# Shaping a minibinder against a Daphnia DUF4219 protein

The target was a DUF4219 domain-containing protein from Daphnia, possibly just one domain of the full protein.

Target sequence: MANQMIENHLKDVNHVPKFDGTNFREWSYELRLILQQLGLLGLVEARVGHTLPDEIRDNPDDPELITNAAQIDTWILRDVTCRNYIFATLTKPMKEGLYSCDTAAAMWTKLDSQYRLRAAENLHLLWQEFYDFSHQPGMLNFIMHN

Starting minibinder, 66 residues: SNMTPEERAARLRALRELIRENSIYIFGIPPTDIPGFAALVDGFAEFIVDKATPDEIDDIIDFLRQ

Predicted structure:
Amino acid sequence: MANQMIENHLKDVNHVPKFDGTNFREWSYELRLILQQLGLLGLVEARVGHTLPDEIRDNPDDPELITNAAQIDTWILRDVTCRNYIFATLTKPMKEGLYSCDTAAAMWTKLDSQYRLRAAENLHLLWQEFYDFSHQPGMLNFIMHN
Amino acid sequence: SNMTPEERAARLRALRELIRENSIYIFGIPPTDIPGFAALVDGFAEFIVDKATPDEIDDIIDFLRQ
């Protein structure tokens, strides 16, 4: 019953543009809508209450037994589902930094960091270009005295 | 491919605010009331809008908002 939904998840991403390093906002918006519809967005964003459950060993007759193993296994399945959705919507070059990530949240954080780094680099380059441009007569004195 | 005057004005308004708020990060200068600083903020905002694509401008705006 619920397992049939899981098997069909990957079909629903054909409309999501693949993330190629230049379209993070569009890709992120569309993938987030899908993950929210599936109840998986909190896991990807590592929201409070959506992280891997701690192991519980509360059976005094078998102290090594993990008594919440089913809860942990369910979380892992949902995490793997999120990682499959992320990978299915990436171009091949964008996958190469993510094989070391153990969770969907780690993958998401790494992609978001790369996007933010690109924006910061673009801003830095534009500032350097503007600084060189503003060495025209009239602008130089302001920059030199601050 | 280009932006409408309304879209340009909206991006300029956002950039002026965000460049001023992040002036230490961008320029190494804290916000100040002197006219030269306002001219710097306005000049850089106009430069970004004229040199970058609309997507690049919006990426910079999103970056500065966080």

The site was largely helical. Target L123, L126, W127, F130, F133 and F142 formed a hydrophobic surface, beside a more polar region around target R25, Y115 and R116.

The starting binder covered the hydrophobic surface with I26 and F27 from helix 1, L40, F44, F47 and I48 from helix 2, and I60, F63 and L64 from helix 3. Its D58, D59 and D62 formed salt bridges with target R25. All structures and effects on binding described here came from computation, not experiment.

## 1. K51R

The K51R variant was predicted to keep the affinity of the starting design. In binder helix 2, lysine had only grazed target L126 and E129, whereas arginine formed a salt bridge with E129. Such pairs compete with water, which may explain the lack of benefit. The starting design remained the running best.

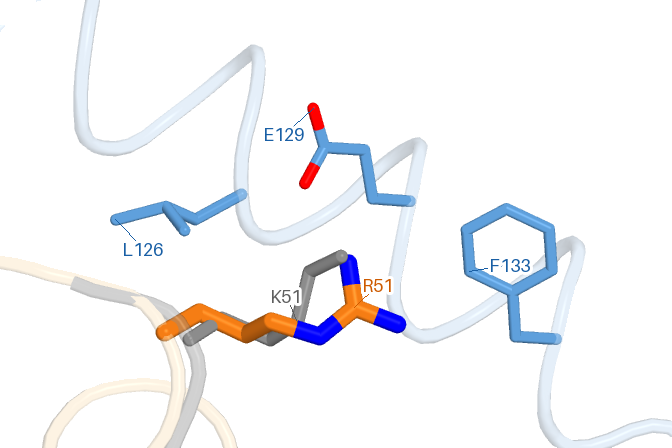
K51R beside target L126, E129 and F133, with the old side chain gray, the new one orange and target residues blue. Only one of the repeated predictions is pictured each time, with dashes for its possible hydrogen bonds; a bond that most other predictions lack is treated as absent in the text.

## 2. D55E

In the model, the D55E variant looked like neither a better nor a worse binder than the running best. Lengthening this helix 3 acid exchanged a faint contact with target R25 for equally faint ones with target T22 and N23. Aspartate stayed.

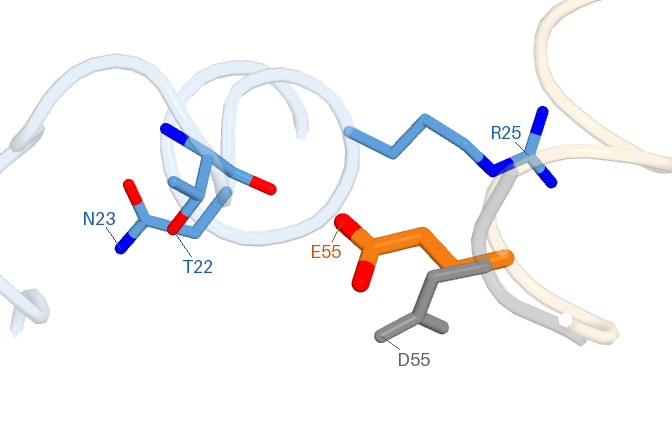
D55E with target T22, N23 and R25.

## 3. I48M

Bearing the I48M mutation, the binder was predicted to bind the target more strongly. In helix 2, isoleucine had rested against target L126, while methionine reached both L123 and L126. Its longer, flexible chain probably fitted this hydrophobic surface better.

Binder A52 also gained contact with target L126, and binder I60 with target N122, although binder F47 left L126 and binder D62 lost its salt bridge to target R25. This design became the running best.

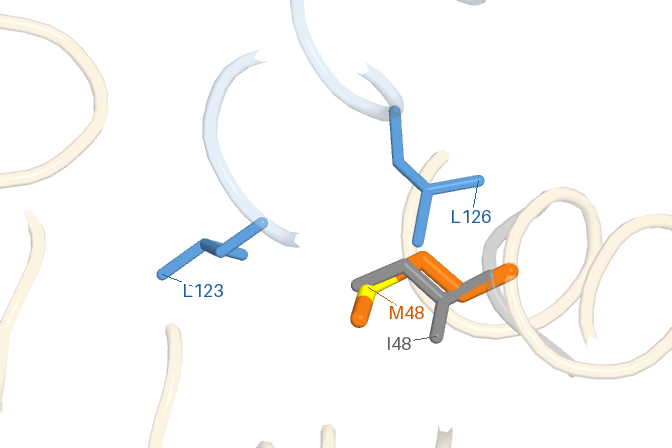
I48M with target L123 and L126.

## 4. I60R

Introducing I60R gave much looser predicted binding. Isoleucine in helix 3 had sat against target N122 and L123, and with arginine the binder could not be placed reliably. A long, charged side chain was probably hard to bury beside a leucine. The mutation was discarded.

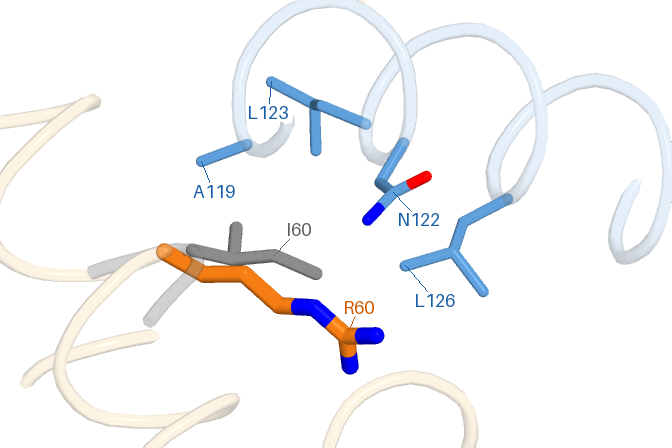
I60R with target A119, N122, L123 and L126.

## 5. K51R

In mutant K51R, now combined with M48, computed binding was preserved. Lysine lay against target L126 in this background, and arginine traded that contact for a salt bridge with target E129. The exchange appeared roughly even, and lysine stayed.

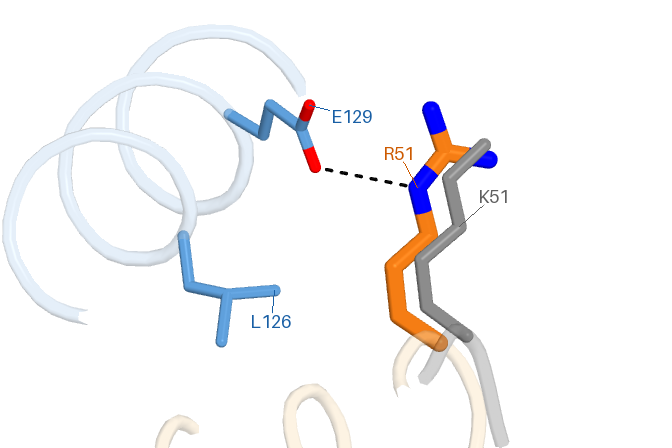
K51R with target L126 and E129.

## 6. I34S

The I34S variant was expected to match the affinity of the running best. This loop isoleucine had no consistent partner on the target, and the small, polar serine merely brushed target I143. Little seemed to be at stake, and the mutation was not kept.

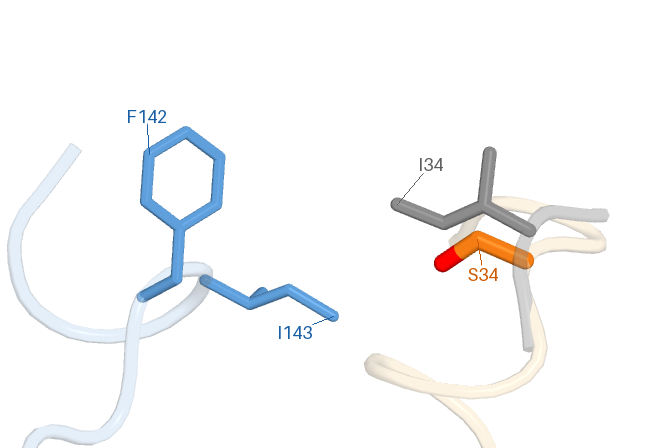
I34S with target F142 and I143.

## 7. F63V

The F63V variant looked, by computation, like a better binder than the running best. Phenylalanine in helix 3 had contacted target R116, A119 and A120. Valine kept R116 and A119 and met target Y115 in place of A120.

A compact side chain may have sat more comfortably against this target helix, even though binder D59 lost its hydrogen bond to Y115. The running best now carried I48M/F63V.

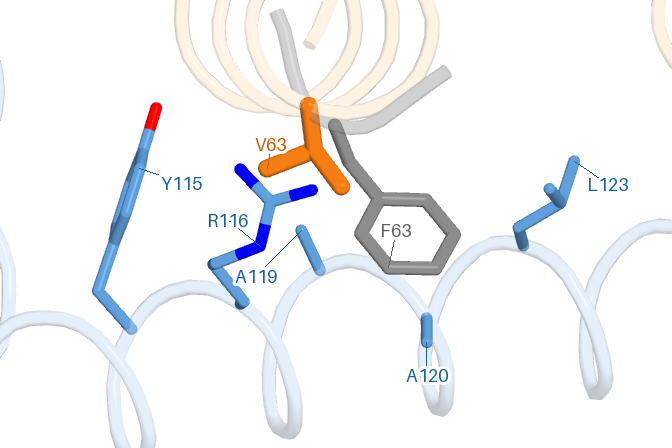
F63V with target Y115, R116, A119, A120 and L123.

## 8. L64R

With the L64R mutation, the binder was predicted to bind far less strongly. Leucine in helix 3 had leaned on target L123, and the arginine design yielded no trustworthy arrangement of the complex. As at binder position 60, the likely problem was a charge facing a hydrophobic surface. Leucine was retained.

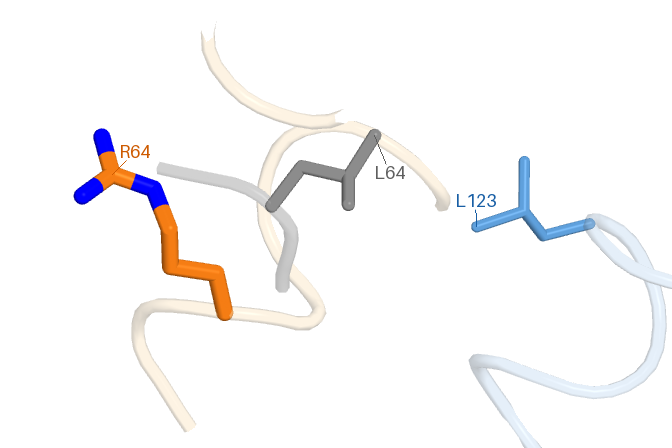
L64R with target L123.

## 9. A52V

Introducing A52V led to looser binding in the model. Both residues contacted target L126 from the loop between binder helices 2 and 3. Elsewhere, binder L40, F47 and V63 lost contact with target F142, F133 and Y115, respectively.

Binder D59 gained a hydrogen bond to target Y115, and binder D62 a salt bridge to target R116, but these apparently did not compensate. The branched valine may have nudged the helices out of position. Alanine stayed.

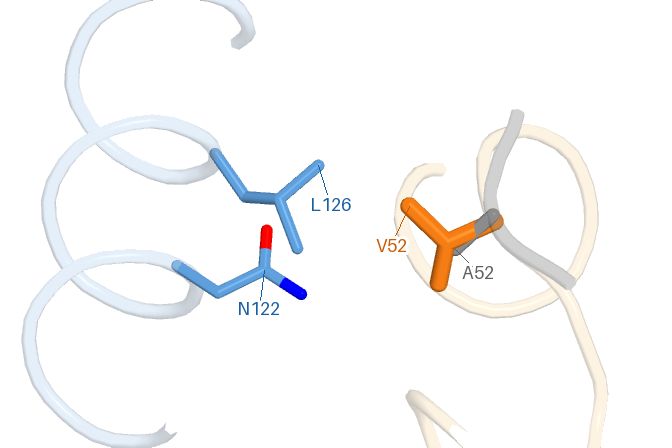
A52V with target N122 and L126.

## 10. D59Q

For mutant D59Q, predicted binding was greatly diminished. Aspartate in helix 3 had formed a salt bridge with target R25 and rested against target Y115; neutral glutamine kept only the Y115 contact.

Binder D55 and D62 also lost their interactions with R25, and binder L40 left target F142. A new bridge from binder D58 to R25 seemed insufficient to repair the charged cluster, and the mutation was dropped.

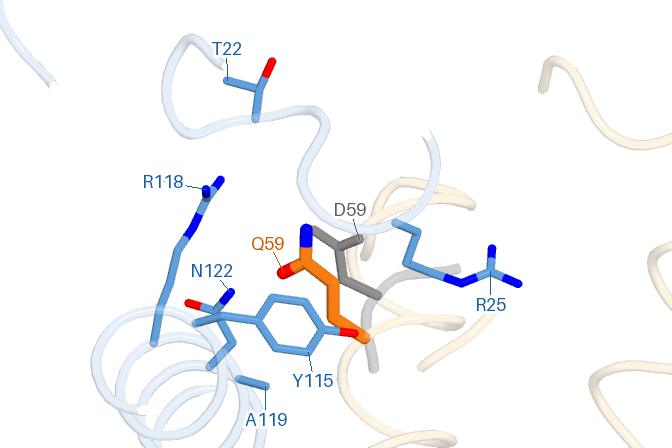
D59Q with target T22, R25, Y115, R118, A119 and N122.

## 11. I29V

The I29V variant was predicted to retain the affinity of the running best. Shortening this loop residue removed its contacts with target F142 and N146, while binder L40 exchanged target F142 for F130. The loop contacts therefore seemed dispensable. The running best was unchanged.

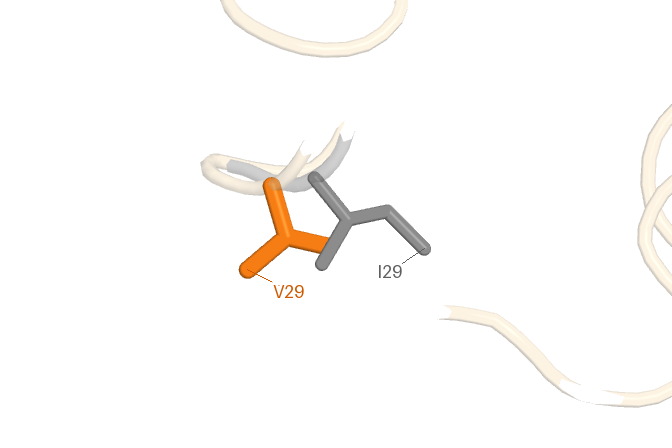
I29V, with the old binder laid onto the new pose and no target residue close enough to draw.

## 12. F27Y

As modelled, the F27Y variant looked about as good a binder as the running best. Either ring in helix 1 lay against target W127, suggesting that the added hydroxyl was tolerated. Binder I26 also reached W127, and binder L40 again swapped target F142 for F130. Phenylalanine stayed.

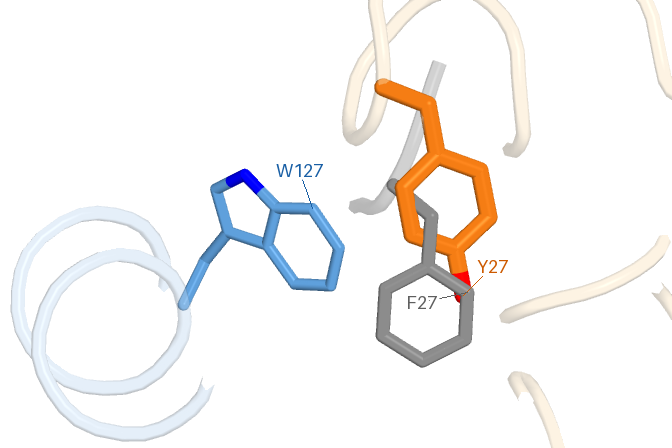
F27Y with target W127.

## 13. I34S

Bearing I34S on the I48M/F63V background, the binder bound with essentially unchanged computed strength. The loop isoleucine now contacted target F142, and serine gave that up, as did binder L40. Contact with F142 again appeared to count for little. Serine was not adopted.

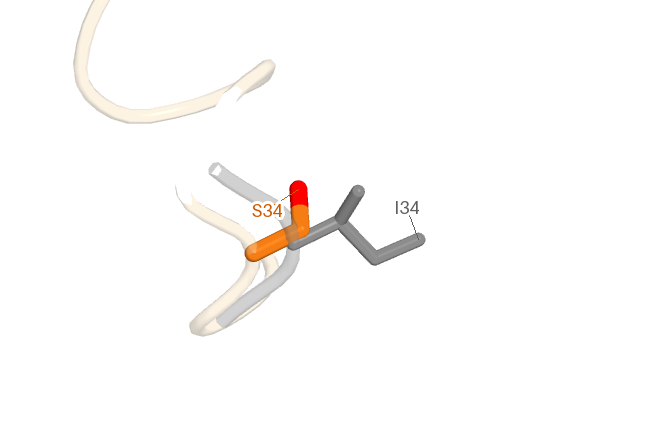
I34S, with the old binder overlaid on the new pose and no target residue near enough to show.

## 14. I60Y

With I60Y introduced, we saw looser predicted binding. Tyrosine kept the contacts with target N122 and L123 and added L126, but binder I26, A52 and L40 lost target L123, L126 and F142, respectively.

There were gains too, including a backbone hydrogen bond between binder Y25 and target H124. Even so, the bulky ring probably disturbed its neighbours' fit around the target leucines. Isoleucine was retained.

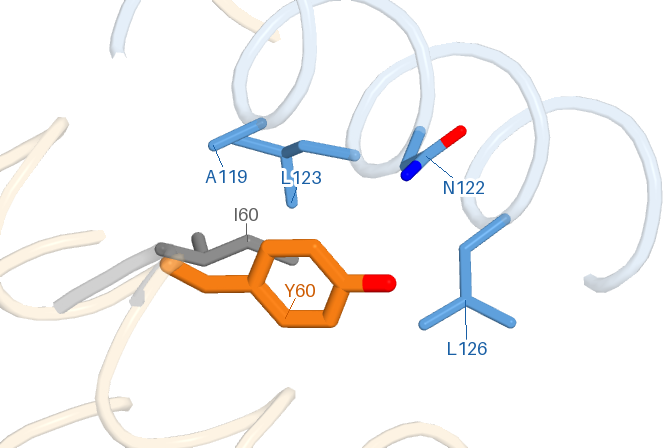
I60Y with target A119, N122, L123 and L126.

## 15. D62S

In mutant D62S, modelled binding was diminished. Aspartate in helix 3 had lain against target R25 and hydrogen-bonded to target Y115, whereas serine only skimmed these residues and target R116.

Binder D59 picked up a hydrogen bond to Y115, but binder Q66 lost its own to R116, and binder L40 left target F142. Serine probably lacked the reach and charge suited to this basic region, so aspartate stayed.

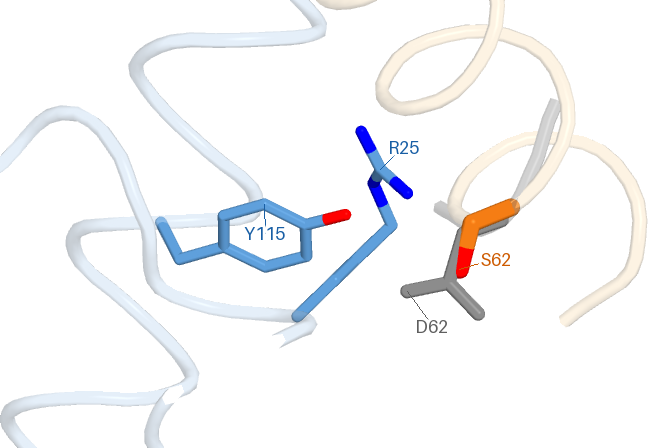
D62S with target R25 and Y115.

## 16. K51N

The K51N variant was expected to keep the affinity of the running best. The shorter, neutral asparagine made only glancing contact with target L126, where lysine had rested, and binder L40 lost target F142. Together with K51R, this suggested that charge mattered little here. Lysine remained.

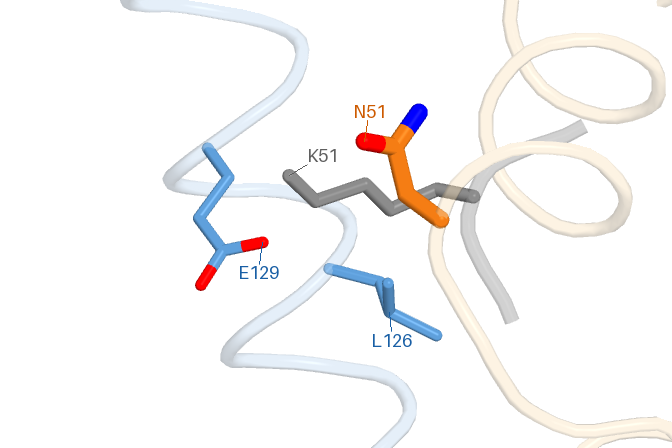
K51N with target L126 and E129.

## 17. I29L

In the prediction, the I29L variant looked like neither a stronger nor a weaker binder. Like valine, leucine gave up the loop's contacts with target F142 and N146, and binder L40 also left F142. This supported a minor role for the position, and the mutation was not kept.

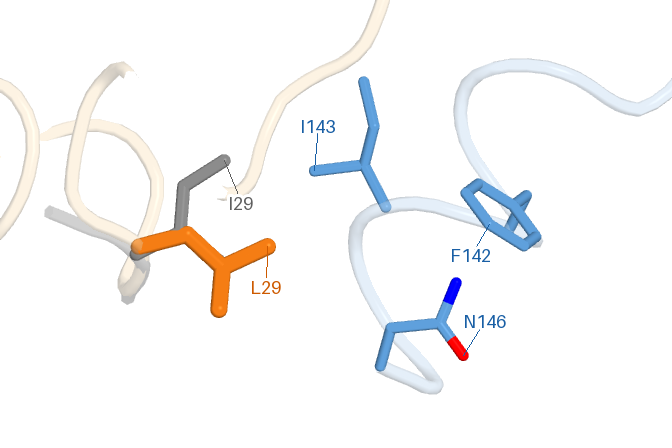
I29L with target F142, I143 and N146.

## 18. I24E

Carrying I24E, the binder was predicted to bind with about the same strength. Neither side chain at this helix 1 position engaged the target consistently, which probably explains why a charge was tolerated. Binder L40 lost target F142 here too, so that recurring change was a poor explanation for earlier setbacks. Isoleucine stayed.

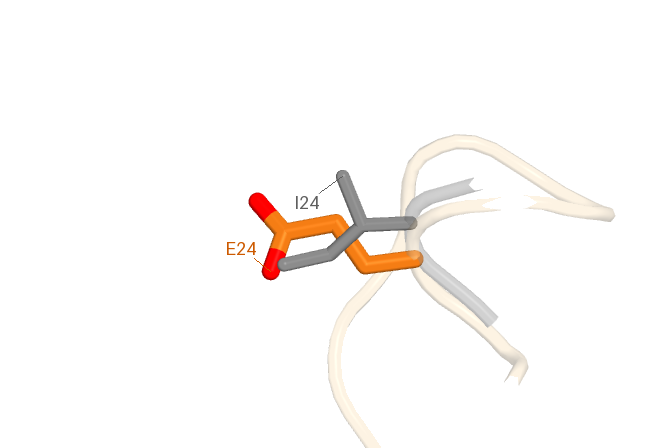
I24E, with no target residue close enough to draw.

## 19. D59N

Introducing D59N produced looser computed binding. Asparagine still contacted target R25 and Y115 and hydrogen-bonded to Y115, but could not form the salt bridge. Binder D55 and D62 again lost R25, while binder D58 gained contact with it and binder Y25 hydrogen-bonded to target H124.

Both neutral amides thus fell short, pointing to a need for the negative charge. Asparagine may have cost less than glutamine because it preserved aspartate's shape. The mutation was dropped.

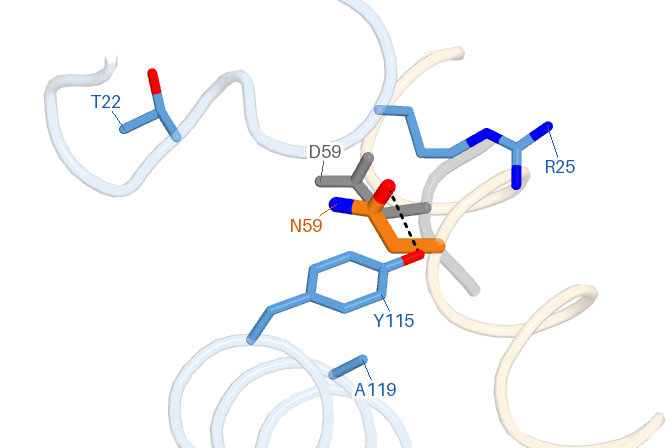
D59N with target T22, R25, Y115 and A119.

## The final design

The best design overall was I48M/F63V. It was predicted to bind far better than the starting design, with a confidently modelled interface.

Final sequence: SNMTPEERAARLRALRELIRENSIYIFGIPPTDIPGFAALVDGFAEFMVDKATPDEIDDIIDVLRQ

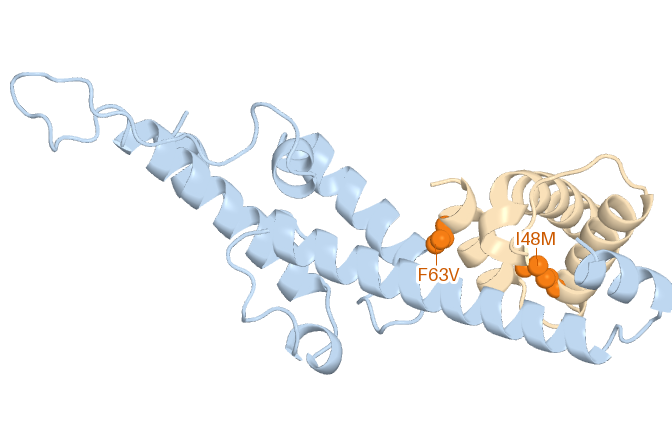
The final complex, with the target pale blue, the binder pale orange and the side chains changed by I48M/F63V as orange spheres.

## What this target wants from a binder

The predictions favored closely fitted hydrophobic side chains around target L123 and L126, supplied by binder F44, M48, A52, I60 and L64. Flexible methionine outperformed isoleucine at 48, while alanine was preferred to valine at 52 and isoleucine to tyrosine at 60. Arginine at 60 or 64 was among the clearest things to avoid. Binder F27, L40 and F47 extended the interface over the target's aromatic residues, although only F27 among these was varied.

Around target R25, Y115 and R116, the predictions favored aspartate at binder positions 59 and 62, with compact valine in place of phenylalanine at 63. Every neutral replacement tried for those two acids weakened predicted binding.

Binder positions 24, 27, 29, 34, 51 and 55 tolerated the mutations tried without benefiting, even when a salt bridge appeared. Overall, the predictions favored adjusting the shape of nonpolar side chains at the interface, keeping charge away from target L123, and preserving the acids facing target R25.